# Minibinder variants against a stress-response A/B barrel protein

The target is a stress-response A/B barrel domain-containing protein from Bacteroidota.

Target sequence: MAEEIKGIFIHHVYFWLAEPKNADHKQALIDGLKKLSSVSTIQRYHIGVPANTKRDVIDSSYSVSWILIFNNAADQDSYQVDPIHLQFVDECKHLWKRVQVYDSVDI

Starting binder sequence: SIYRNMLGLSKAEKQALYQIISEEYKAMRAAGGDRPSDEFYNNIFNRMDKVMGRKLSKKEKRLARAIVKEFFGSKS

Predicted starting complex, target first:
Amino acid sequence: MAEEIKGIFIHHVYFWLAEPKNADHKQALIDGLKKLSSVSTIQRYHIGVPANTKRDVIDSSYSVSWILIFNNAADQDSYQVDPIHLQFVDECKHLWKRVQVYDSVDI
Amino acid sequence: SIYRNMLGLSKAEKQALYQIISEEYKAMRAAGGDRPSDEFYNNIFNRMDKVMGRKLSKKEKRLARAIVKEFFGSKS
């Protein structure tokens, strides 16, 4: 029996690299995200790539997926201005051409 | 990166800027503010003047405003 995850705020980011075939840029983004995962308000995180799944409804055009779980919206706000996040943006923003964000909370 | 080159900041100056932005944002929220004001930006600039050992020019202030505003717009 699956258990419902409750009492969380989910911040999910998809990155499209400016140079999608550049493995060094992809690794640099991943390395930046690993450093970013140390922000103290983050409860859990996931760094991913498109799964090898093929259906018309699957958008696999992104380069890297970044999922963060926070306890609440205030902790996500604090993450956005945390010095570690500001440093991540300064060092890594040139690596991507597009981001797409989905924020969600419990029903 | 446009904002990395606009101010010519050293690594230590960039770390100070990140810390100043974080502190000023948290102070604004604790005082009940919900968006950056001219006072918010002027506090950042005054603190950066001390870090750099000189006053920021008008051009540098305009670019720094754009950089700080971009940080607020980032959702990474």

All structures and effects on binding described here are computed predictions, and none is a laboratory measurement.

## 1. S22L

S22L, in the second helix of the starting binder, has a strongly negative predicted effect. In the parent, S22 hydrogen-bonds to the backbone of target V81 and rests against target P83. With leucine, the binder cannot be placed reliably. A leucine side chain cannot form that bond and is probably too bulky for so close an approach. The starting design remains the parent.

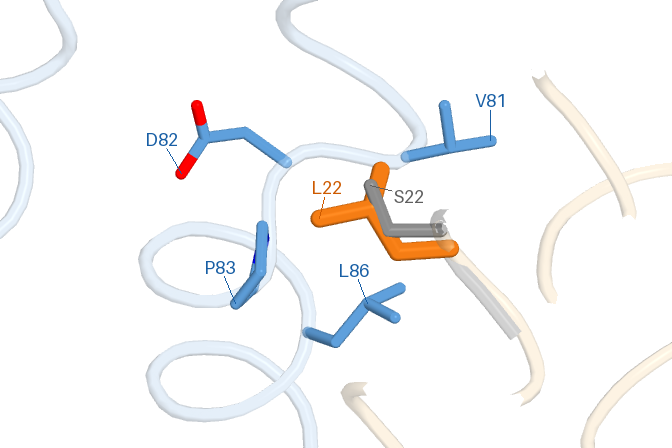
S22L is overlaid on the parent's pose near target V81, D82, P83 and L86, with the old side chain gray, the new one orange and target residues blue. Each close-up shows one of several predicted models, with close polar atoms joined by dashes; some don't hold up in repeat predictions, and the text doesn't count them.

## 2. Y18I

For Y18I, one turn earlier in the same helix, the predicted effect is negative. The parent's Y18 lies across P83, L86, Q87 and D90 of the target and hydrogen-bonds to D90. The candidate has no dependable binding geometry and is dropped. Isoleucine is hydrophobic but lacks the ring and hydroxyl that presumably let tyrosine cover this helical surface.

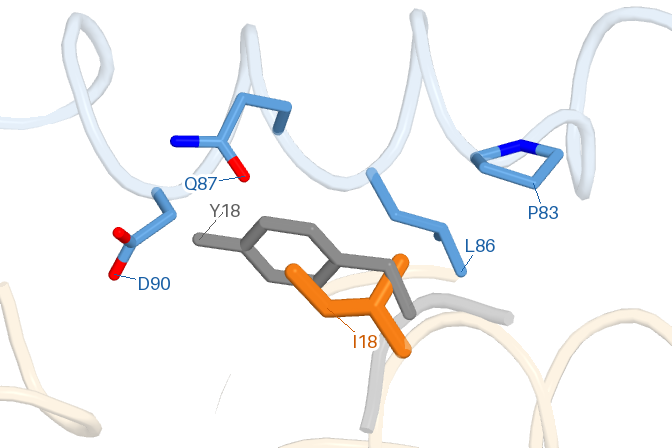
Y18I is shown with target P83, L86, Q87 and D90.

## 3. Y18Q

Y18Q puts a polar side chain at the same position, with a strongly negative predicted effect. The modelled complex becomes too uncertain to assign contacts. Glutamine could in principle hydrogen-bond to target D90, so the result suggests that polarity alone cannot replace the tyrosine's broad packing over target P83, L86 and Q87. Y18 stays.

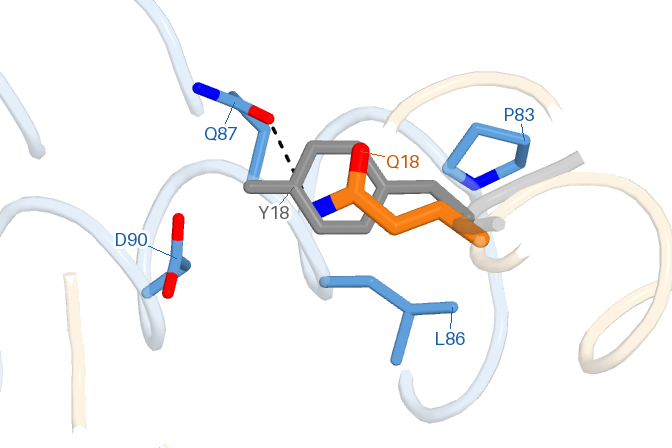
Y18Q appears beside target P83, L86, Q87 and D90.

## 4. S1Q

At the binder's N-terminus, S1Q is predicted to be essentially neutral. S1 has no consistent target contact in the parent, whereas Q1 forms a backbone-to-backbone hydrogen bond with target D90. That bond does not use the glutamine side chain, and at a presumably mobile chain end it may be worth little. The mutation is not adopted.

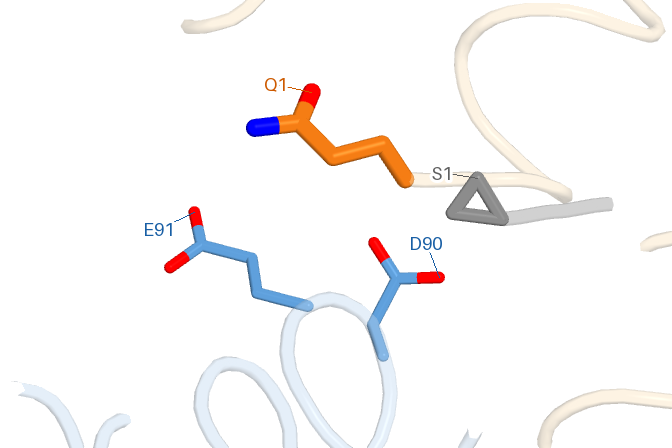
S1Q is shown near target D90 and E91, with the parent overlaid on the candidate's pose.

## 5. S22L and K75M

Combining S22L with K75M, in the binder's C-terminal tail, gives a negative predicted effect. In the parent, S22 bonds to the backbone of target V81, while K75 lies against target V101 and bonds through its own backbone to target H11. The penalty is milder than for S22L alone, but neither candidate yields a trustworthy pose, so contacts cannot explain the difference. The parent is retained.

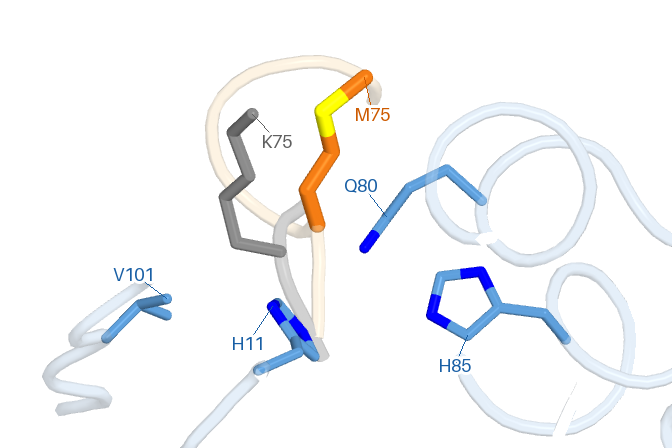
K75M is shown with target H11, Q80, H85 and V101.

## 6. Y3R and F72Y

The predicted effect of Y3R in the first helix together with F72Y in the fourth is negative. The parent's Y3 makes no persistent contact, and its F72 leans on target V81. The candidate's placement is unresolved. A new hydroxyl may be unwelcome beside valine, but the added charge at position 3 could also be responsible. Neither mutation is kept.

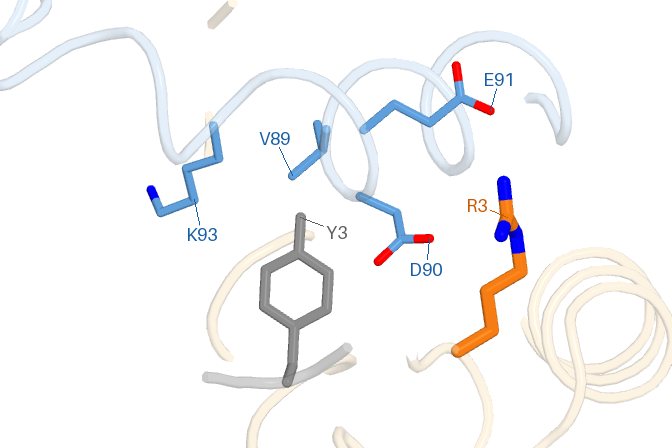
Y3R is overlaid on the parent's pose near target V89, D90, E91 and K93.

## 7. F71L

F71L, in the fourth helix, has a strongly positive predicted effect. F71 contacts target L86 and V89, whereas L71 sits against target V89 and D90. Elsewhere, binder S74 gains a hydrogen bond to target K93, and binder K14 loses its salt bridge to target D90. A plausible reading is that leucine, still hydrophobic but smaller than phenylalanine, lets the binder settle more comfortably against the target helix. This candidate becomes the parent.

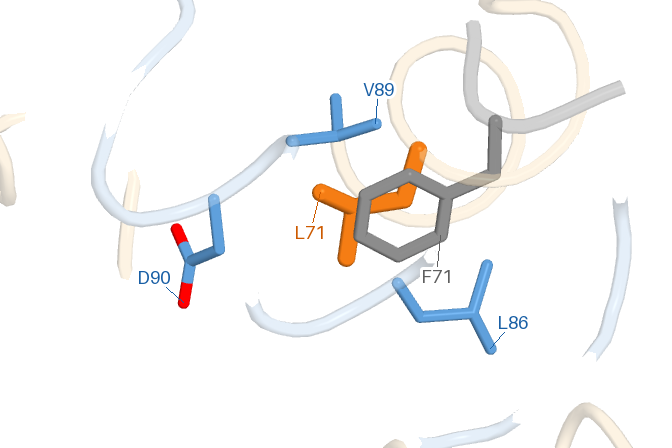
F71L is shown against target L86, V89 and D90.

## 8. S22V

On the new parent, the predicted effect of S22V is strongly negative. No reliable pose emerges once the serine facing target V81 and P83 is replaced. Valine is smaller than leucine, but it also lacks a hydroxyl for the V81 backbone, and it branches close to the main chain. Lost hydrogen bonding, crowding or both could account for the two substitutions. S22 is retained.

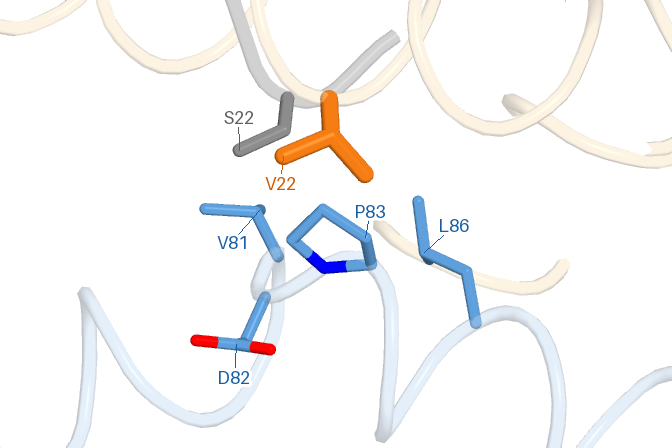
S22V is overlaid on the parent's pose beside target V81, D82, P83 and L86.

## 9. I67L and S76V

Together, I67L in the fourth helix and S76V at the C-terminus have a positive predicted effect. I67 has no stable target contact, and L67 only grazes target D90. The parent's S76 lies against target F15 and F88, hydrogen-bonds to H85, and bonds through its backbone to W66 and Y79. V76 instead nestles among target V13, F15, F88, W96 and V99, with its backbone bonded to H11 and Y79. Binder E70 loses its salt bridge to target K93.

Valine seems better matched than serine to this aromatic and aliphatic pocket, although neither mutation is tested alone and the gain belongs to the pair. Both pass into the new parent.

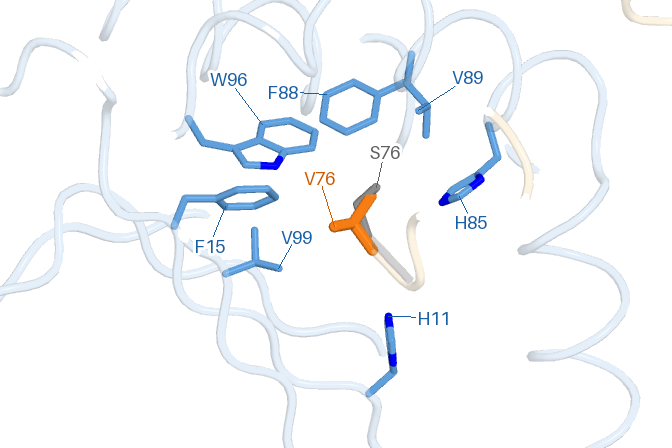
S76V is shown among target H11, F15, H85, F88, V89, W96 and V99.

## 10. F72P

Introducing F72P into the fourth helix produces a negative predicted effect. F72 covers target V81 and L86 in the parent, but proline merely brushes V81. Proline also lacks the amide hydrogen used in helical bonding, so local distortion may add to the loss of packing. The salt bridge from binder E70 to target K93 returns, apparently without compensating, and the candidate is set aside.

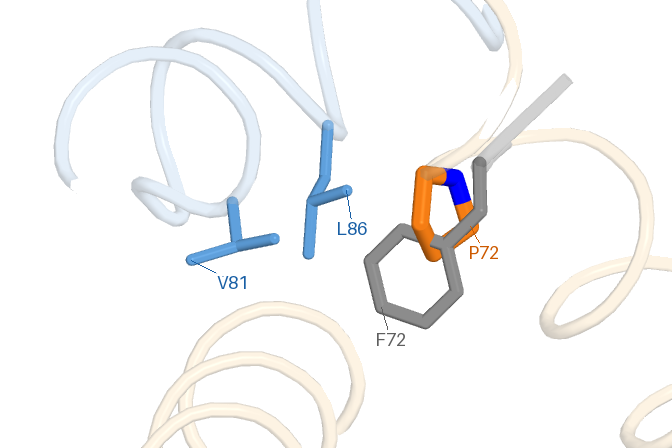
F72P is shown with target V81 and L86.

## 11. L71K

With L71K, the predicted effect is strongly negative. The parent's L71 contacts target L86, V89 and D90. Lysine keeps the L86 contact but reaches toward target H85 and the backbone of Q80, hydrogen-bonding to both. Binder F72 loses contact with target V81, as does binder S74 with target V89, while binder E70 regains its salt bridge to target K93. The new polar interactions appear to be a poor exchange for nonpolar packing, and L71 stays.

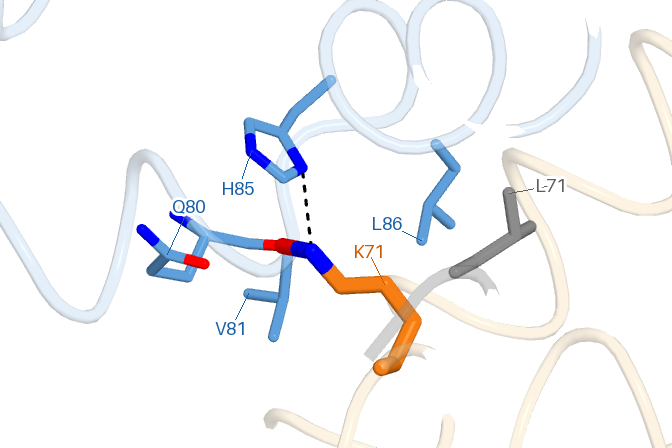
L71K is shown near target Q80, V81, H85 and L86, with the parent overlaid on the candidate's pose.

## 12. K75T

The tail mutation K75T has no appreciable predicted effect. In this parent, K75 only skims target H11, Q80 and V101. T75 bonds through its backbone to H11, and the backbone of binder V76 gains a bond to target W66. Neither bond uses the threonine side chain, which suggests that side-chain identity matters little in this exchange. The parent is unchanged.

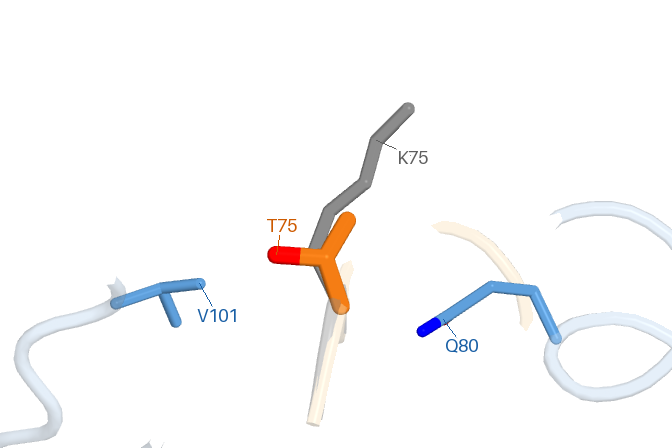
K75T appears beside target Q80 and V101.

## 13. Y18F and L71M

Y18F paired with L71M has a negative predicted effect. F18 preserves the ring's packing on target P83, L86, Q87 and D90 but cannot hydrogen-bond to D90. M71 holds on to target L86 while losing V89 and D90. Binder R29 gains a salt bridge to target D77. Both mutations remove an interaction with D90, so either could contribute to the decline, and neither is carried forward.

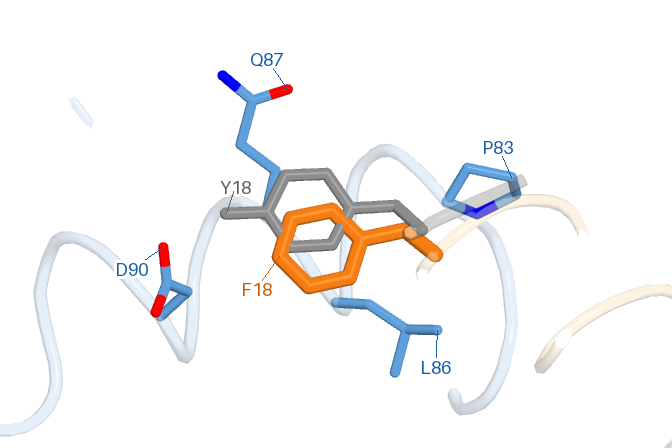
Y18F is shown against target P83, L86, Q87 and D90.

## 14. R4S

For R4S, in the first helix, the predicted effect is positive. R4 lies against target D90 and forms a salt bridge with it. S4 makes a hydrogen bond to the same residue, and binder S1 now rests on it too. The shorter side chain may let the N-terminus approach more closely, and an exposed salt bridge from a flexible arginine is often worth little. This candidate becomes the parent.

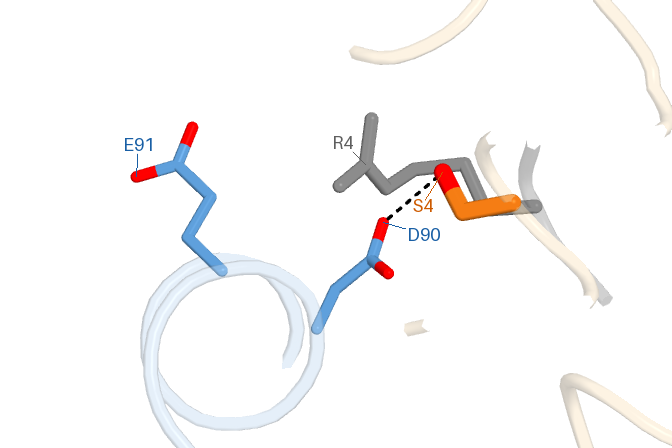
R4S is shown with target D90 and E91.

## 15. Y18F and F72W

The aromatic exchanges Y18F and F72W are jointly negative in predicted effect. F18 again keeps its packing but gives up the hydrogen bond to target D90. W72 finds no lasting contact where F72 touches target V81 and L86, perhaps because the larger ring does not fit. The backbone of binder V76 gains a bond to target Q80, and that of binder S1 loses one to D90. The two mutations' shares cannot be separated, and the parent stands.

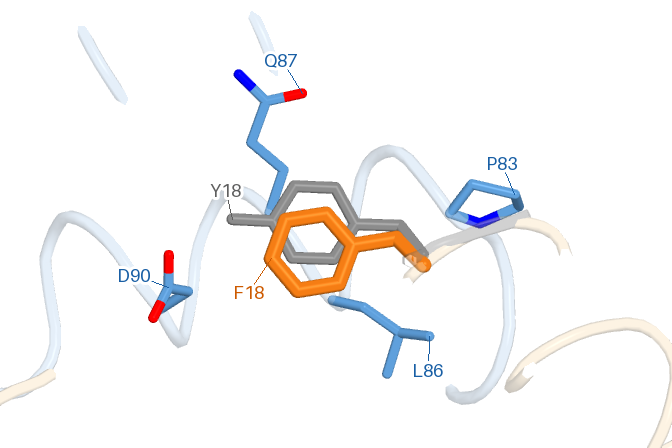
Y18F appears with target P83, L86, Q87 and D90.

## 16. K11E

K11E reverses a charge in the second helix, and its predicted effect is roughly neutral. K11 does not engage the target consistently, while E11 comes near the similarly charged target E91. Any repulsion seems small, possibly because both side chains can turn toward solvent. The mutation is not taken up.

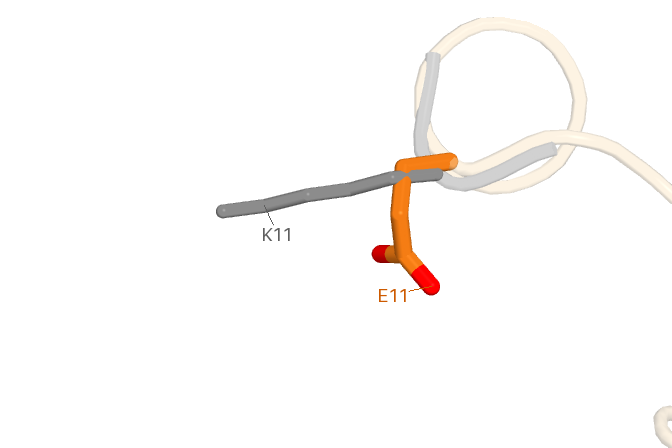
K11E is shown with no target residue close enough to be drawn.

## 17. L71A

Shortening the side chain through L71A has a strongly negative predicted effect. Where leucine sits against target L86, V89 and D90, alanine makes only glancing contact with H85, L86 and V89. Binder S74 also loses its contact with target V89 and its hydrogen bond to K93. Binder L67 gains packing on D90 and binder E70 a salt bridge to K93, but these apparently cannot replace the missing hydrophobic bulk. L71 is kept.

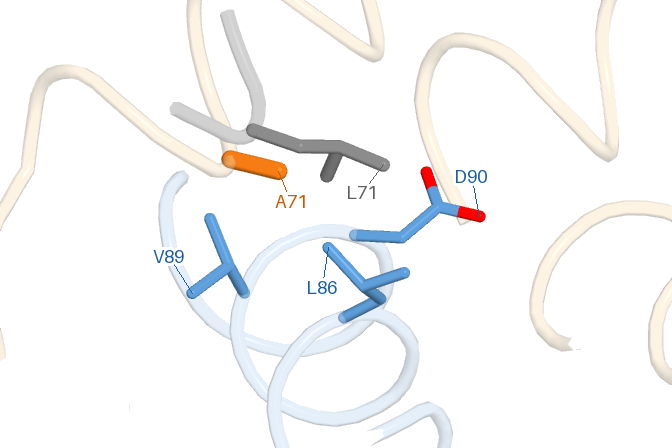
L71A is shown against target L86, V89 and D90.

## 18. Y18N and L71S

When Y18N and L71S are combined, the predicted effect is strongly negative. N18 reaches only target P83 and L86, losing Q87 and D90, and S71 scarcely meets target L86 and V89. Binder Q15 loses its hydrogen bond to target Q87, although binder S1 gains one to D90. The two small polar residues probably leave too much of the target helix uncovered. The candidate is discarded.

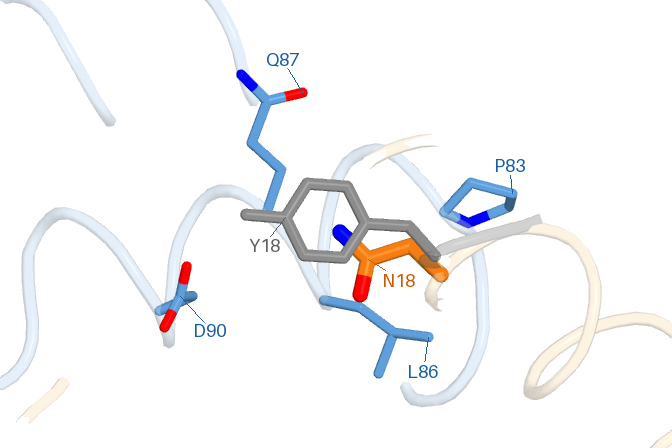
Y18N is shown with target P83, L86, Q87 and D90.

## 19. S22L

Applied to the current parent, S22L again has a strongly negative predicted effect. The parent's S22 still bonds to the backbone of target V81 and touches P83, and leucine once more leaves the binder without a credible pose. The mutations adopted elsewhere do not seem to relax the preference for serine, which is retained.

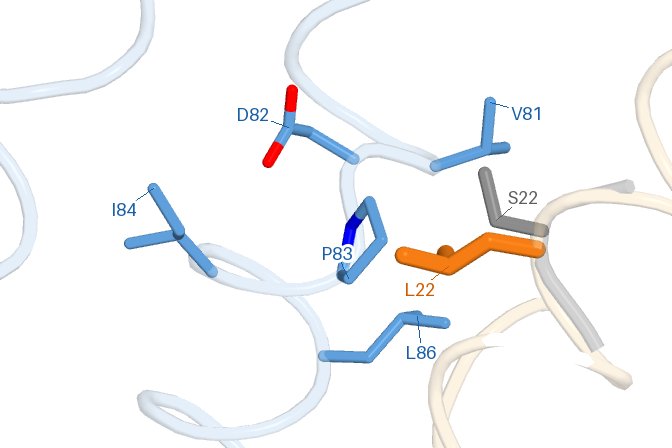
S22L is overlaid on the parent's pose near target V81, D82, P83, I84 and L86.

## What the predictions favor

The best design carries R4S, I67L, F71L and S76V. Relative to the start, their combined predicted effect is strongly positive, and the interface is modelled with confidence.

Final binder sequence: SIYSNMLGLSKAEKQALYQIISEEYKAMRAAGGDRPSDEFYNNIFNRMDKVMGRKLSKKEKRLARALVKELFGSKV

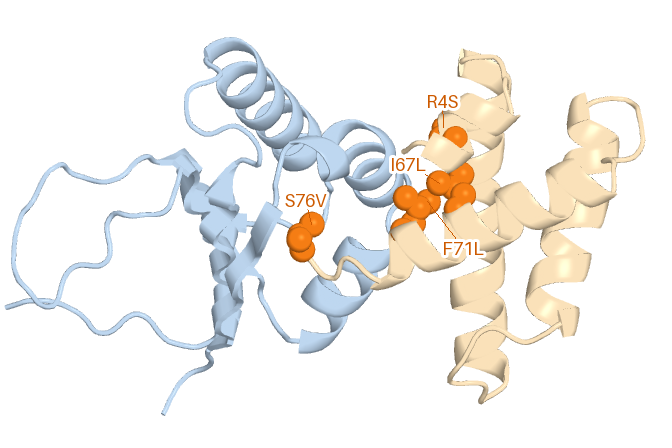
The whole final complex is shown with the target pale blue, the binder pale orange and the side chains that differ from the start as orange spheres.

The predictions favor a binder that closely covers the target's mostly helical surface from V81 to K93. Binder position 18 prefers tyrosine, whose ring spans target P83, L86 and Q87 while its hydroxyl can bond to D90. Position 22 prefers serine, small and able to bond to the backbone of target V81. Position 71 does best with leucine against target L86, V89 and D90, and position 72 with phenylalanine over target V81 and L86. Binder Q15, I21, Y25, K26, E70 and S74 add contacts, but their preferences are untested.

Toward the chain ends, serine is favored over arginine at position 4, beside target D90. Valine at position 76 occupies the hydrophobic pocket of target F15, F88, W96 and V99, although its benefit is seen only together with L67.

The predictions argue against branched hydrophobic residues at position 22, loss of the tyrosine at 18, proline at 72, and lysine, alanine or the bulkier phenylalanine at 71. They also discourage trading packing for salt bridges: each improved candidate gives up a salt bridge, while several poorer ones gain one.